# Editing an antibody Fv against a cupin domain

The target is a cupin domain from Bacillota: MVVKLNNMEKQVRSELKGGKGDIHFLNCVSKDTIPNCRLLSYMTIPPEGSIGEHEHVEETECYVIKSGKGVVIDNGKKIDISAGDVVITGNGDVHSVINTENEDLEILAFIVLN

The starting Fv, with heavy and light chains each numbered sequentially: VH: QVQLQESGPGLVKPSETLSLTCTVSGFSVSRGIWHWVRQAPGKGLEWLGVIYRDGSTDYNTPFTSRLTISVDTSKNQFSLKLSSVTAADTAVYYCARTGSLAFDHWGQGTLVTVSS VL: EIVLTQSPDFQSVTPKEKVTITCRASQSVIFLLHWYQQKPDQSPKLLIKHANELHSGIPSRFSGSGSGTDFTLTINSLEAEDAATYYCQQSFSDLETFGQGTKLEIK

This is the structural model for those sequences.
């Protein structure tokens, strides 16, 4: 099965998890397409945009940084991220992500159910 | 609901160690990010330091050699030790929790006086 | 170190008027700037987080604005109970800092 870029569902989420600005999603698959995966999406976080602090329960979220730079708040610690980095947030941990730069922060995100 | 309460001696002699405990209720101390903030009489707020969930710390620059923040998970507490105190360390000491990088819960504050 | 400079240091204010307090950061903190109210002999209380987000339970007459280096706390239609000292605080740096405070008194 191949999902073409032009056929992906576009979605805009404002103030996601209490963050700033509009986060642009390209949802690569519907919720039930991949077993034990409830999200596989490209996310674009605009300059000074953010996804607010949130907890993952009985799941693991992974961010693969495609381009840009920013900061992840990983259980309260501010950690710089850039293209090529991978952020993994496990069961019971909290995180948020902030675009600290003038360019879009582009992330491939997926969530695996435990 | 989350509640924080400072405790410890109100009077400390110069050159000794100031030691305070913050008792946390309604929330597990192992799940939070905990700060100490102080306020000298008639002065503004001064951030002292933080302890993260992994036990690592960041301290404000003037305190890096004198300050220790630690957690006791068995008592659901975190603590402050400030060594070699002087009259300049006389202040109200607050414990606080970070939520979304802001101090969303504060203890009531405890006055510590450094005097002979 | 990021220095936060508040203006004014002190203001005598009339009830029902609009009050603005500013906070200037020595370098950009993006939106990681928070506002606290402290009444005499009380702990600080969070008013505004992330520059403009009203904290739960805070009256809607309080608002915040700004980004980068310049931030404003606004009290729309001041009430007598708003007499207090107000602090800004940045959490962008691991070395967190407060502004020097702005004291509001009722005329």
């Amino acid at each position: 099965m191949v999902v073409k870029l032009n056929n992906m569902e576009k979605q805009v989420r404002s103030e996601l998890k209490g963050g700033k600005g509009d986060i642009h999603f390209l949802n690569c698959v519907s919720k039930d397409t991949i077993p034990n995966c409830r999200l596989l999406s490209y996310m674009t976080i605009p300059p000074e945009g953010s996804i607010g602090e949130h907890e993952h329960v009985e799941e693991t979220e992974c961010y693969v940084i495609k381009s840009g730079k920013g900061v992840v708040i990983d259980n309260g610690k501010k950690i710089d991220i850039s293209a090529g980095d991978v952020v993994i947030t496990g069961n019971g941990d909290v995180h948020s992500v902030i675009n600290t730069e003038n360019e879009d922060l582009e992330i491939l995100a997926f969530i695996v159910l435990n | 609901q989350v509640q924080l309460q400072e405790s410890g001696p109100g009077l400390v002699k110069p050159s000794e160690t100031l030691s305070l405990t913050c008792t946390v209720s309604g929330f597990s101390v192992s799940r939070g990010i905990w700060h100490w903030v102080r306020q000298a009489p008639g002065k503004g707020l001064e951030w002292l330091g933080v302890i993260y969930r992994d036990g690592s710390t960041d301290y404000n620059t003037p305190f890096t050699s004198r300050l220790t923040i630690s957690v006791d998970t068995s008592k659901n507490q975190f603590s402050l030790k400030l060594s070699s105190v002087t009259a300049a360390d006389t202040a109200v000491y607050y414990c606080a929790r970070t939520g979304s990088l802001a101090f969303d819960h504060w203890g009531q504050g405890t006055l510590v006086t450094v005097s002979s | 170190e990021i220095v936060l400079t508040q203006s004014p240091d002190f203001q005598s204010v009339t009830p029902k008027e609009k009050v603005t307090i500013t906070c200037r950061a020595s370098q950009s903190v993006i939106f990681l700037l928070h506002w606290y109210q402290q009444k005499p002999d009380q702990s600080p209380k969070l008013l505004i987080k992330h520059a403009n987000e009203l904290h739960s339970g805070i009256p809607s007459r309080f608002s915040g604005s700004g980004s980068g280096t310049d931030f404003t706390l606004t009290i729309n239609s001041l009430e007598a109970e708003d007499a207090a000292t107000y602090y800004c605080q940045q959490s962008f740096s691991d070395l967190e800092t407060f502004g020097q405070g702005t004291k509001l008194e009722i005329k």

All structures here are computed, and each edit's effect is inferred from a model's score for the interface rather than measured.

## 1. Heavy Ser56Asp

The edit falls in CDR-H2, where the serine has no assignable contacts because the starting Fv cannot be placed reliably on the target. The mutant is predicted to bind more tightly and becomes the reference, the design on which further edits are made. Heavy Asp56 rests against target Lys77 and forms a salt bridge with it. Pairing these opposite charges probably gives the loop an anchor that neutral serine cannot supply.

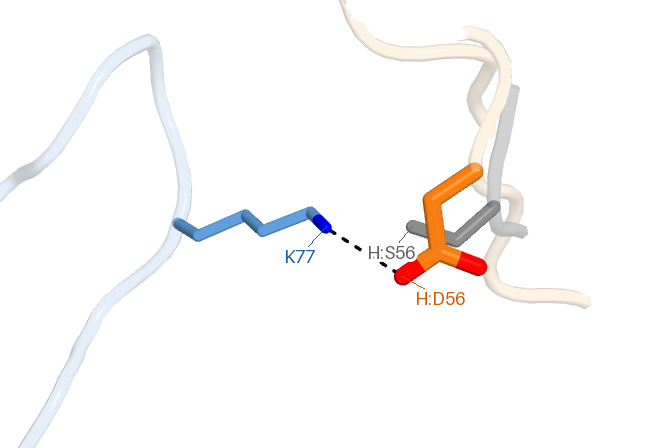
Heavy Ser56Asp beside target Lys77, with the old side chain gray, the new one orange and the target blue. Dashes in these pictures mark polar contacts in a single prediction; the text goes by what most predictions agree on, which may be fewer bonds.

## 2. Light Phe92Leu

In CDR-L3, light Phe92 only grazes target Lys78 and Thr100. With leucine, predicted affinity is about the same, so the reference stays. Leucine still brushes Lys78, while other light-chain contacts shift around target Glu48, Lys78 and Thr100. The aromatic ring seems to add little that a smaller hydrophobic group cannot.

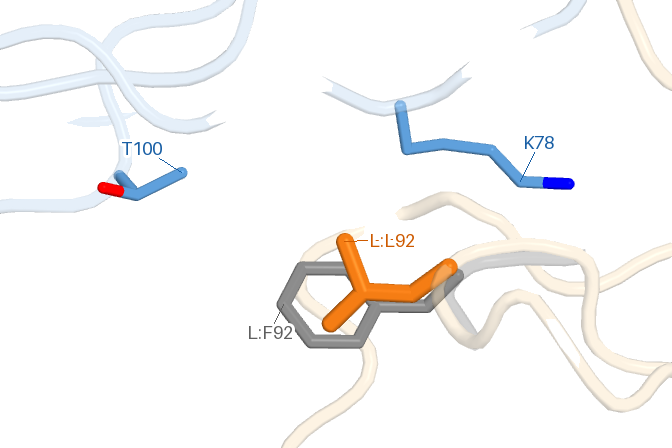
Light Phe92Leu with target Lys78 and Thr100.

## 3. Heavy Gly99Thr

This CDR-H3 glycine makes faint contact with target Glu53. The threonine mutant is superior by the score and is carried forward. Its own contact stays faint, but heavy Ile33 now meets target Gly76, and light Ile30 meets target Glu48. The benefit may be indirect, with branched threonine restricting a loop that glycine leaves flexible.

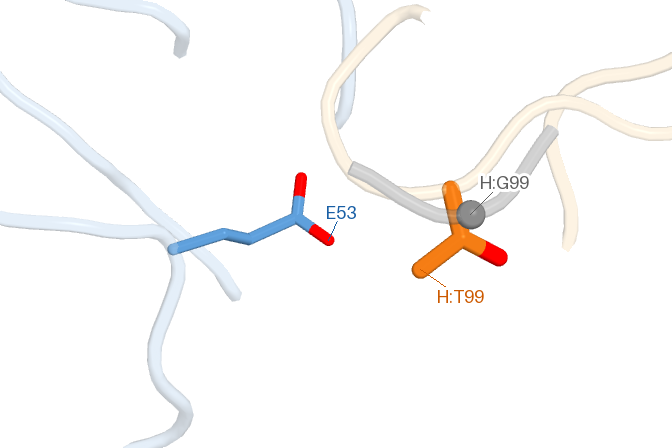
Heavy Gly99Thr near target Glu53.

## 4. Heavy Arg53Gln and Asp54Tyr, light Ile30Gln

In CDR-H2, heavy Arg53 hydrogen-bonds to target Asn75 and the backbone of target Gly92, while heavy Asp54 pairs with target Lys77. Light Ile30, in CDR-L1, leans on target Glu48. Predicted affinity decreases sharply, and the edits are dropped. No dependable pose remains. Losing arginine's reach or the hydrophobic light-chain contact could be responsible, as could tyrosine's bulk.

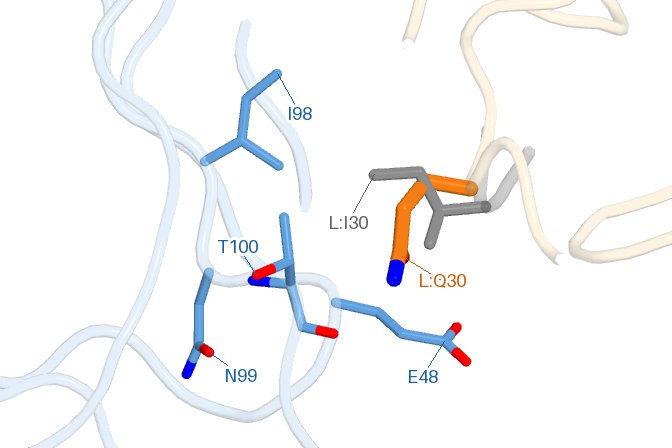
Light Ile30Gln with target Glu48, Ile98, Asn99 and Thr100.

## 5. Heavy Ile33Thr and Asp54Ser, light Ile30Leu

Heavy Ile33, in CDR-H1, lies against target Asn75 and Gly76. Heavy Asp54 has its salt bridge to target Lys77, and light Ile30 contacts target Glu48. Predicted affinity increases, and all three edits enter the reference.

Heavy Thr33 hydrogen-bonds to the backbone of target Asn75, and light Leu30 reaches target Thr100 as well as Glu48. Heavy Ser54 has no stable contact, but neighboring Arg53 gains a salt bridge to target Asp93. Heavy Ser100 loses a backbone hydrogen bond to target Glu53. A hydroxyl suited to the target's loop backbone and broader leucine packing plausibly help outweigh the losses, though no single edit can be credited.

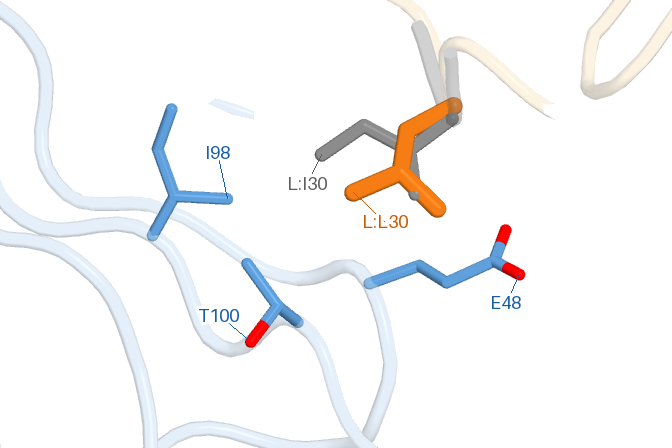
Light Ile30Leu among target Glu48, Ile98 and Thr100.

## 6. Heavy Tyr52Phe, light His55Glu and Phe92Leu

Heavy Tyr52, in CDR-H2, covers target Gly76 and Lys77. Light His55, in CDR-L2, has no lasting target contact, and light Phe92 skims target Lys78. The mutant is level with the reference by the score and is not kept. Heavy Phe52 preserves the ring's packing and light Glu55 stays unengaged, which may explain the tie. Target Lys78 trades a salt bridge with light Asp94 for a hydrogen bond to the light Ser93 backbone.

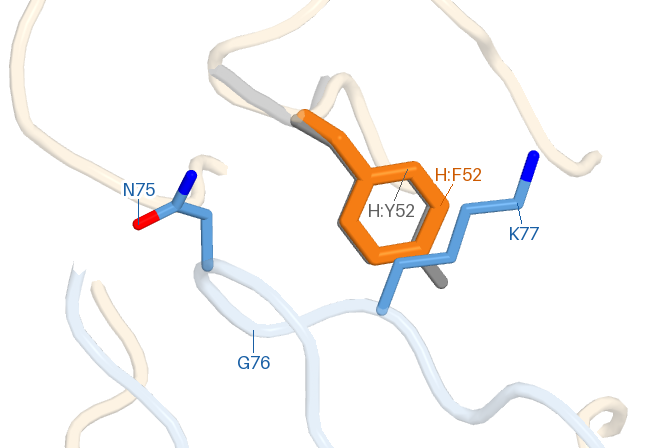
Heavy Tyr52Phe with target Asn75, Gly76 and Lys77.

## 7. Heavy Arg31Lys, light His50Tyr and Glu53His

Heavy Arg31, in CDR-H1, forms a salt bridge with target Glu55. In CDR-L2, the light His50 backbone hydrogen-bonds to target Lys20, and light Glu53 just reaches target Gly18. This mutant is predicted to bind much more weakly and is discarded.

Both the salt bridge and the hydrogen bond survive. Light Tyr50 adds packing against target Ile98, light His53 grazes target Glu15 and Gly19, and light Phe31 shifts from target Ser50 to Glu48. These contacts do not clearly explain so large a loss.

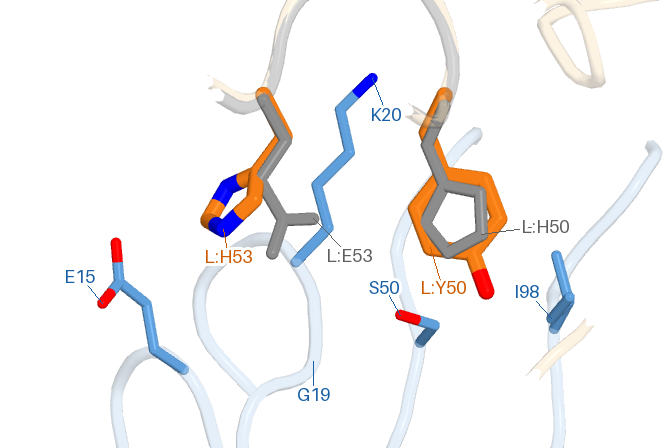
Light His50Tyr and Glu53His near target Glu15, Gly19, Lys20, Ser50 and Ile98, with the old binder overlaid on the new pose.

## 8. Light Phe31Leu

The ring of light Phe31, in CDR-L1, spans target Lys20, Ser50 and Ile98. Leucine is far inferior by the score, so phenylalanine stays. The mutant has no reliable placement. Although still hydrophobic, leucine probably lacks the broad, flat face needed to cover this patch.

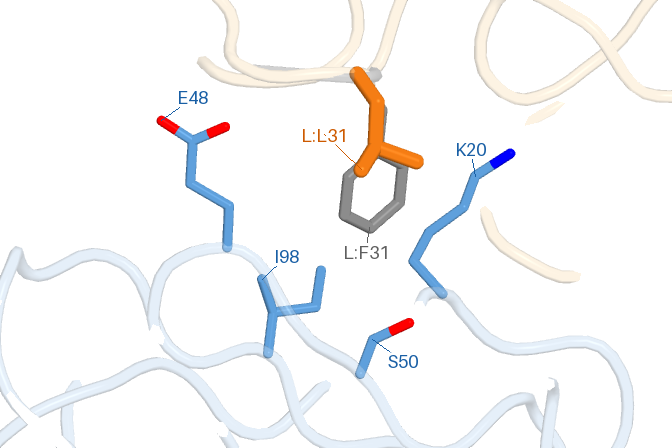
Light Phe31Leu overlaid on the earlier design's pose, with target Lys20, Glu48, Ser50 and Ile98.

## 9. Light Phe92Leu

In the present reference, light Phe92 has only a glancing contact with target Lys78. Predicted affinity hardly moves with leucine, and the reference holds. Leucine brushes target Lys78 and Thr100, and Lys78 switches from light Asp94 to the light Ser93 backbone. This edit alone thus reproduces the exchange in mutant 6, and the gain and loss appear to balance.

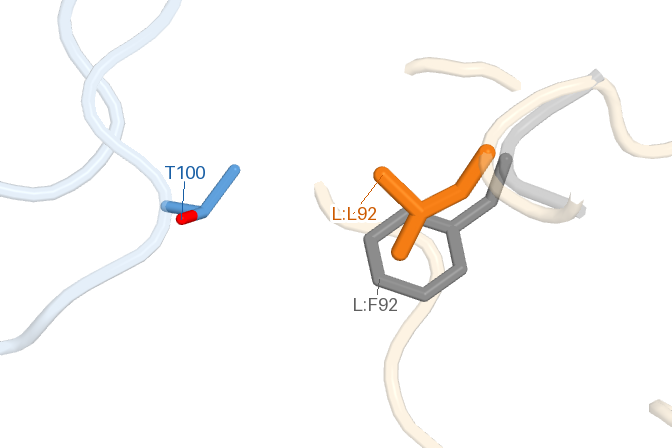
Light Phe92Leu beside target Thr100.

## 10. Heavy Arg31Ala and Tyr52Arg, light Asn52Glu

Heavy Arg31 pairs with target Glu55, heavy Tyr52 rests on target Gly76 and Lys77, and light Asn52, in CDR-L2, hydrogen-bonds to target Lys20. Together the edits greatly decrease predicted affinity, and none is retained. The Fv no longer settles into a credible pose. Alanine cannot make the salt bridge, and the new arginine may repel Lys77, but the effects cannot be separated here.

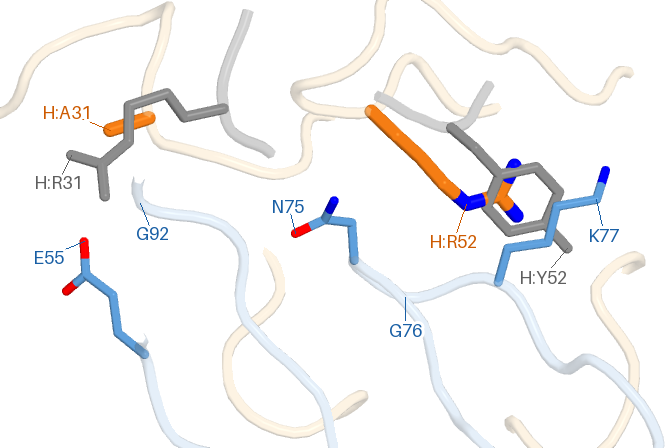
Heavy Tyr52Arg and Arg31Ala with target Glu55, Asn75, Gly76, Lys77 and Gly92.

## 11. Heavy Asp58Glu, light Asn52Asp and Phe92Leu

Heavy Asp58, in CDR-H2, lacks a steady target partner. Light Asn52 bonds to target Lys20, and light Phe92 grazes target Lys78. The mutant is predicted to bind about as tightly as the reference, which stays. Light Asp52 forms a salt bridge with Lys20, heavy Glu58 just reaches target Lys77, and Lys78 changes partners as before. These mostly replace one polar contact with another, probably for little net gain.

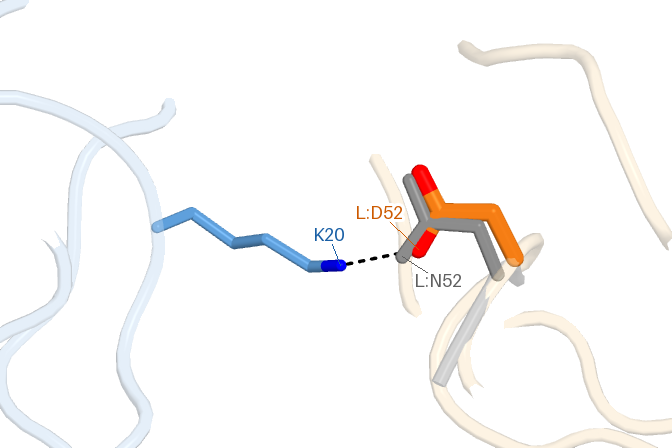
Light Asn52Asp facing target Lys20.

## 12. Light Asn52Asp

Here the asparagine that hydrogen-bonds to target Lys20 is edited alone. By the score the two designs are comparable, and asparagine remains. Aspartate again makes the salt bridge, but the cost of stripping water from charged groups may cancel the added attraction.

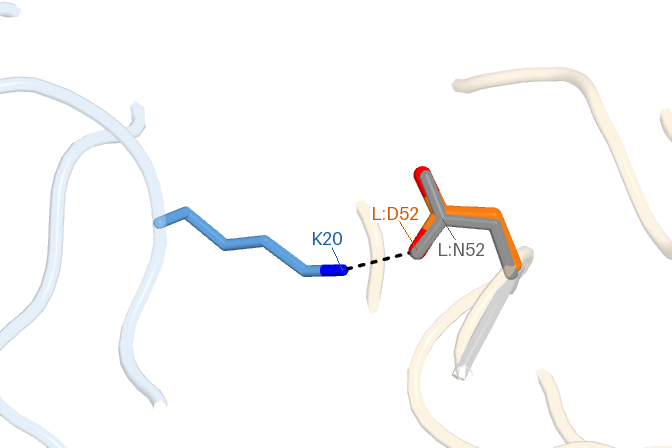
Light Asn52Asp with target Lys20.

## 13. Heavy Tyr52Phe

This edit removes only the hydroxyl from the ring lying on target Gly76 and Lys77. Predicted affinity is essentially unchanged, and the reference keeps tyrosine. Phenylalanine covers the same residues, suggesting that the ring does the work.

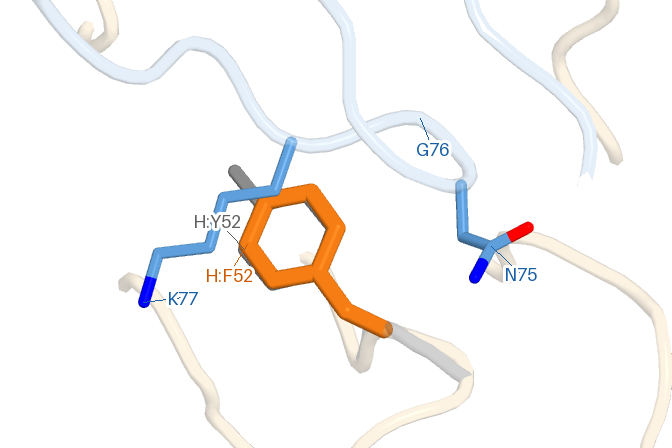
Heavy Tyr52Phe alongside target Asn75, Gly76 and Lys77.

## 14. Heavy Tyr52Arg

The same ring over target Gly76 and Lys77 now gives way to a flexible, positive side chain. Much weaker binding is predicted, and the edit is rejected. Arginine still touches both residues and hydrogen-bonds to the Gly76 backbone, but it brings its charge close to Lys77. Heavy Thr33 and Arg53 also lose their hydrogen bonds to target Asn75. Repulsion and disturbed neighbors likely outweigh the new bond.

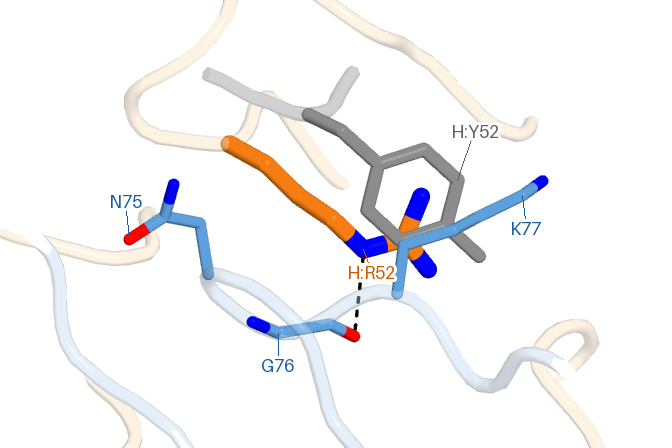
Heavy Tyr52Arg with target Asn75, Gly76 and Lys77.

## 15. Heavy Thr98Ser, light Asn52Asp and Ser93Lys

Heavy Thr98, in CDR-H3, has no persistent target contact. Light Asn52 bonds to target Lys20, and light Ser93, in CDR-L3, lightly touches target Lys78. The mutant roughly ties by the score and is set aside. Heavy Ser98 stays unengaged, light Asp52 pairs with Lys20, and light Lys93 only skims Lys78. Light Asp94 loses its salt bridge, perhaps offset by light Phe92 settling against target Thr100.

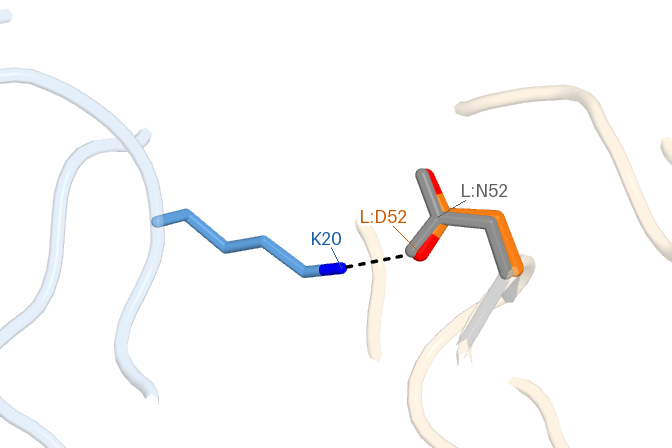
Light Asn52Asp next to target Lys20.

## 16. Light Phe92Asp

A carboxylate replaces the ring that grazes target Lys78. Predicted affinity decreases steeply, leaving the reference in place. Light Asp92 gains both a salt bridge and a backbone hydrogen bond to Lys78, yet heavy Thr33, Arg53 and Asp56 lose their polar links to target Asn75, Asp93 and Lys77, respectively. The new attraction may pull the Fv into a pose that suits the heavy chain less well.

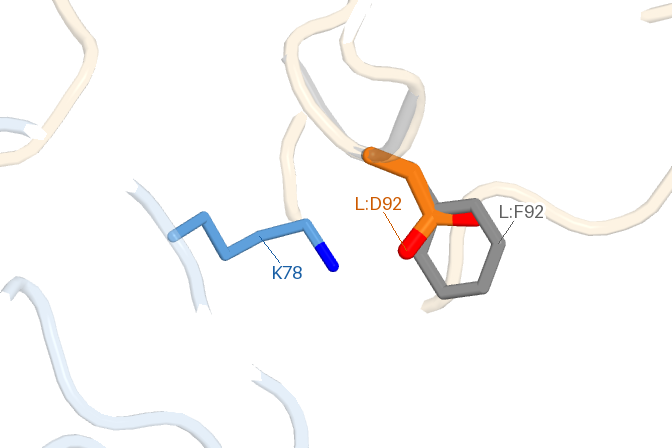
Light Phe92Asp and target Lys78, with the old binder overlaid on the new pose.

## 17. Heavy Thr33Gln and Leu101Trp, light His50Asp

Heavy Thr33 bonds to the target Asn75 backbone, heavy Leu101 in CDR-H3 presses against target Ile73, and the light His50 backbone bonds to target Lys20. The mutant is greatly inferior by the score and is not adopted. It yields no trustworthy pose. The larger heavy-chain residues may crowd the interface, or aspartate may sit poorly near target Ile98, but the cause is unresolved.

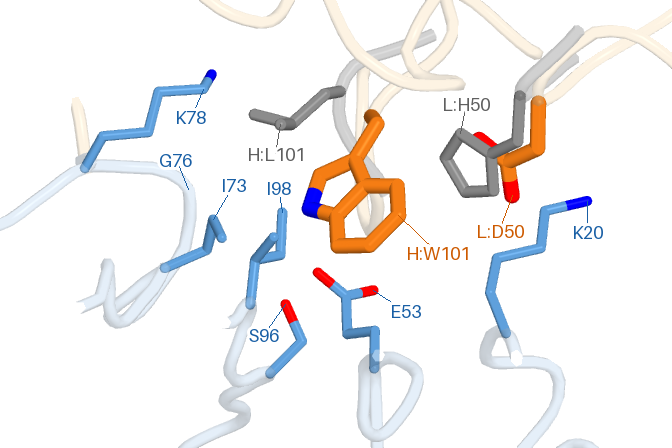
Heavy Leu101Trp and light His50Asp with target residues including Lys20, Ile73, Lys78 and Ile98.

## What this target wants from a binder

The best design overall is mutant 5: VH: QVQLQESGPGLVKPSETLSLTCTVSGFSVSRGTWHWVRQAPGKGLEWLGVIYRSGDTDYNTPFTSRLTISVDTSKNQFSLKLSSVTAADTAVYYCARTTSLAFDHWGQGTLVTVSS VL: EIVLTQSPDFQSVTPKEKVTITCRASQSVLFLLHWYQQKPDQSPKLLIKHANELHSGIPSRFSGSGSGTDFTLTINSLEAEDAATYYCQQSFSDLETFGQGTKLEIK

It carries heavy Ile33Thr, Asp54Ser, Ser56Asp and Gly99Thr, plus light Ile30Leu. It is predicted to bind far more tightly than the start, with moderate confidence in the modelled interface.

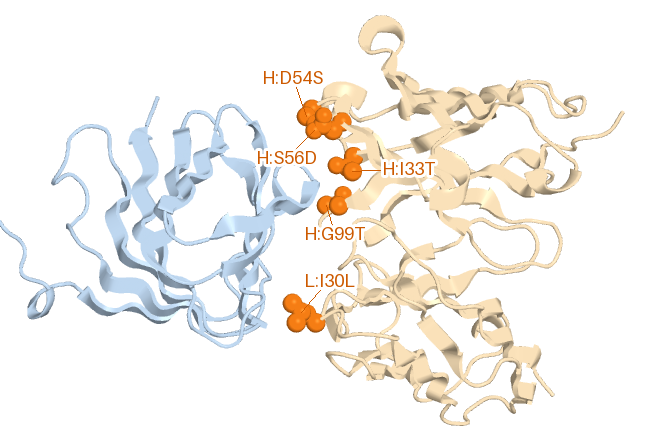
The final complex, with the target pale blue, the binder pale orange and side chains that differ from the start as orange spheres.

Around the target's Asn75 to Lys77 stretch, the predictions favor an aspartate at heavy 56 and an aromatic ring, tyrosine or phenylalanine, at heavy 52. Threonine is preferred to glycine at heavy 99. Small hydroxyl-bearing residues at heavy 33 and 54 and leucine at light 30 are favored as a set. Heavy Arg31 and Arg53 pair with target Glu55 and Asp93, and hydrophobic heavy Leu101 meets target Ile73, though none is tested alone.

In the light chain, the predictions favor the ring of Phe31 over target Lys20, Ser50 and Ile98, with light Leu32 also against Ile98. The backbones of light His50 and Ser91 hold target Lys20 and Lys78, while the light Asp94 salt bridge appears replaceable. Light 52 accepts asparagine or aspartate, and light 92 accepts phenylalanine or leucine.

The predictions argue against arginine at heavy 52, leucine at light 31 and aspartate at light 92. An added salt bridge to one of this target's lysines can raise predicted affinity, leave it unchanged or lower it, so each should be judged by what happens across the whole interface.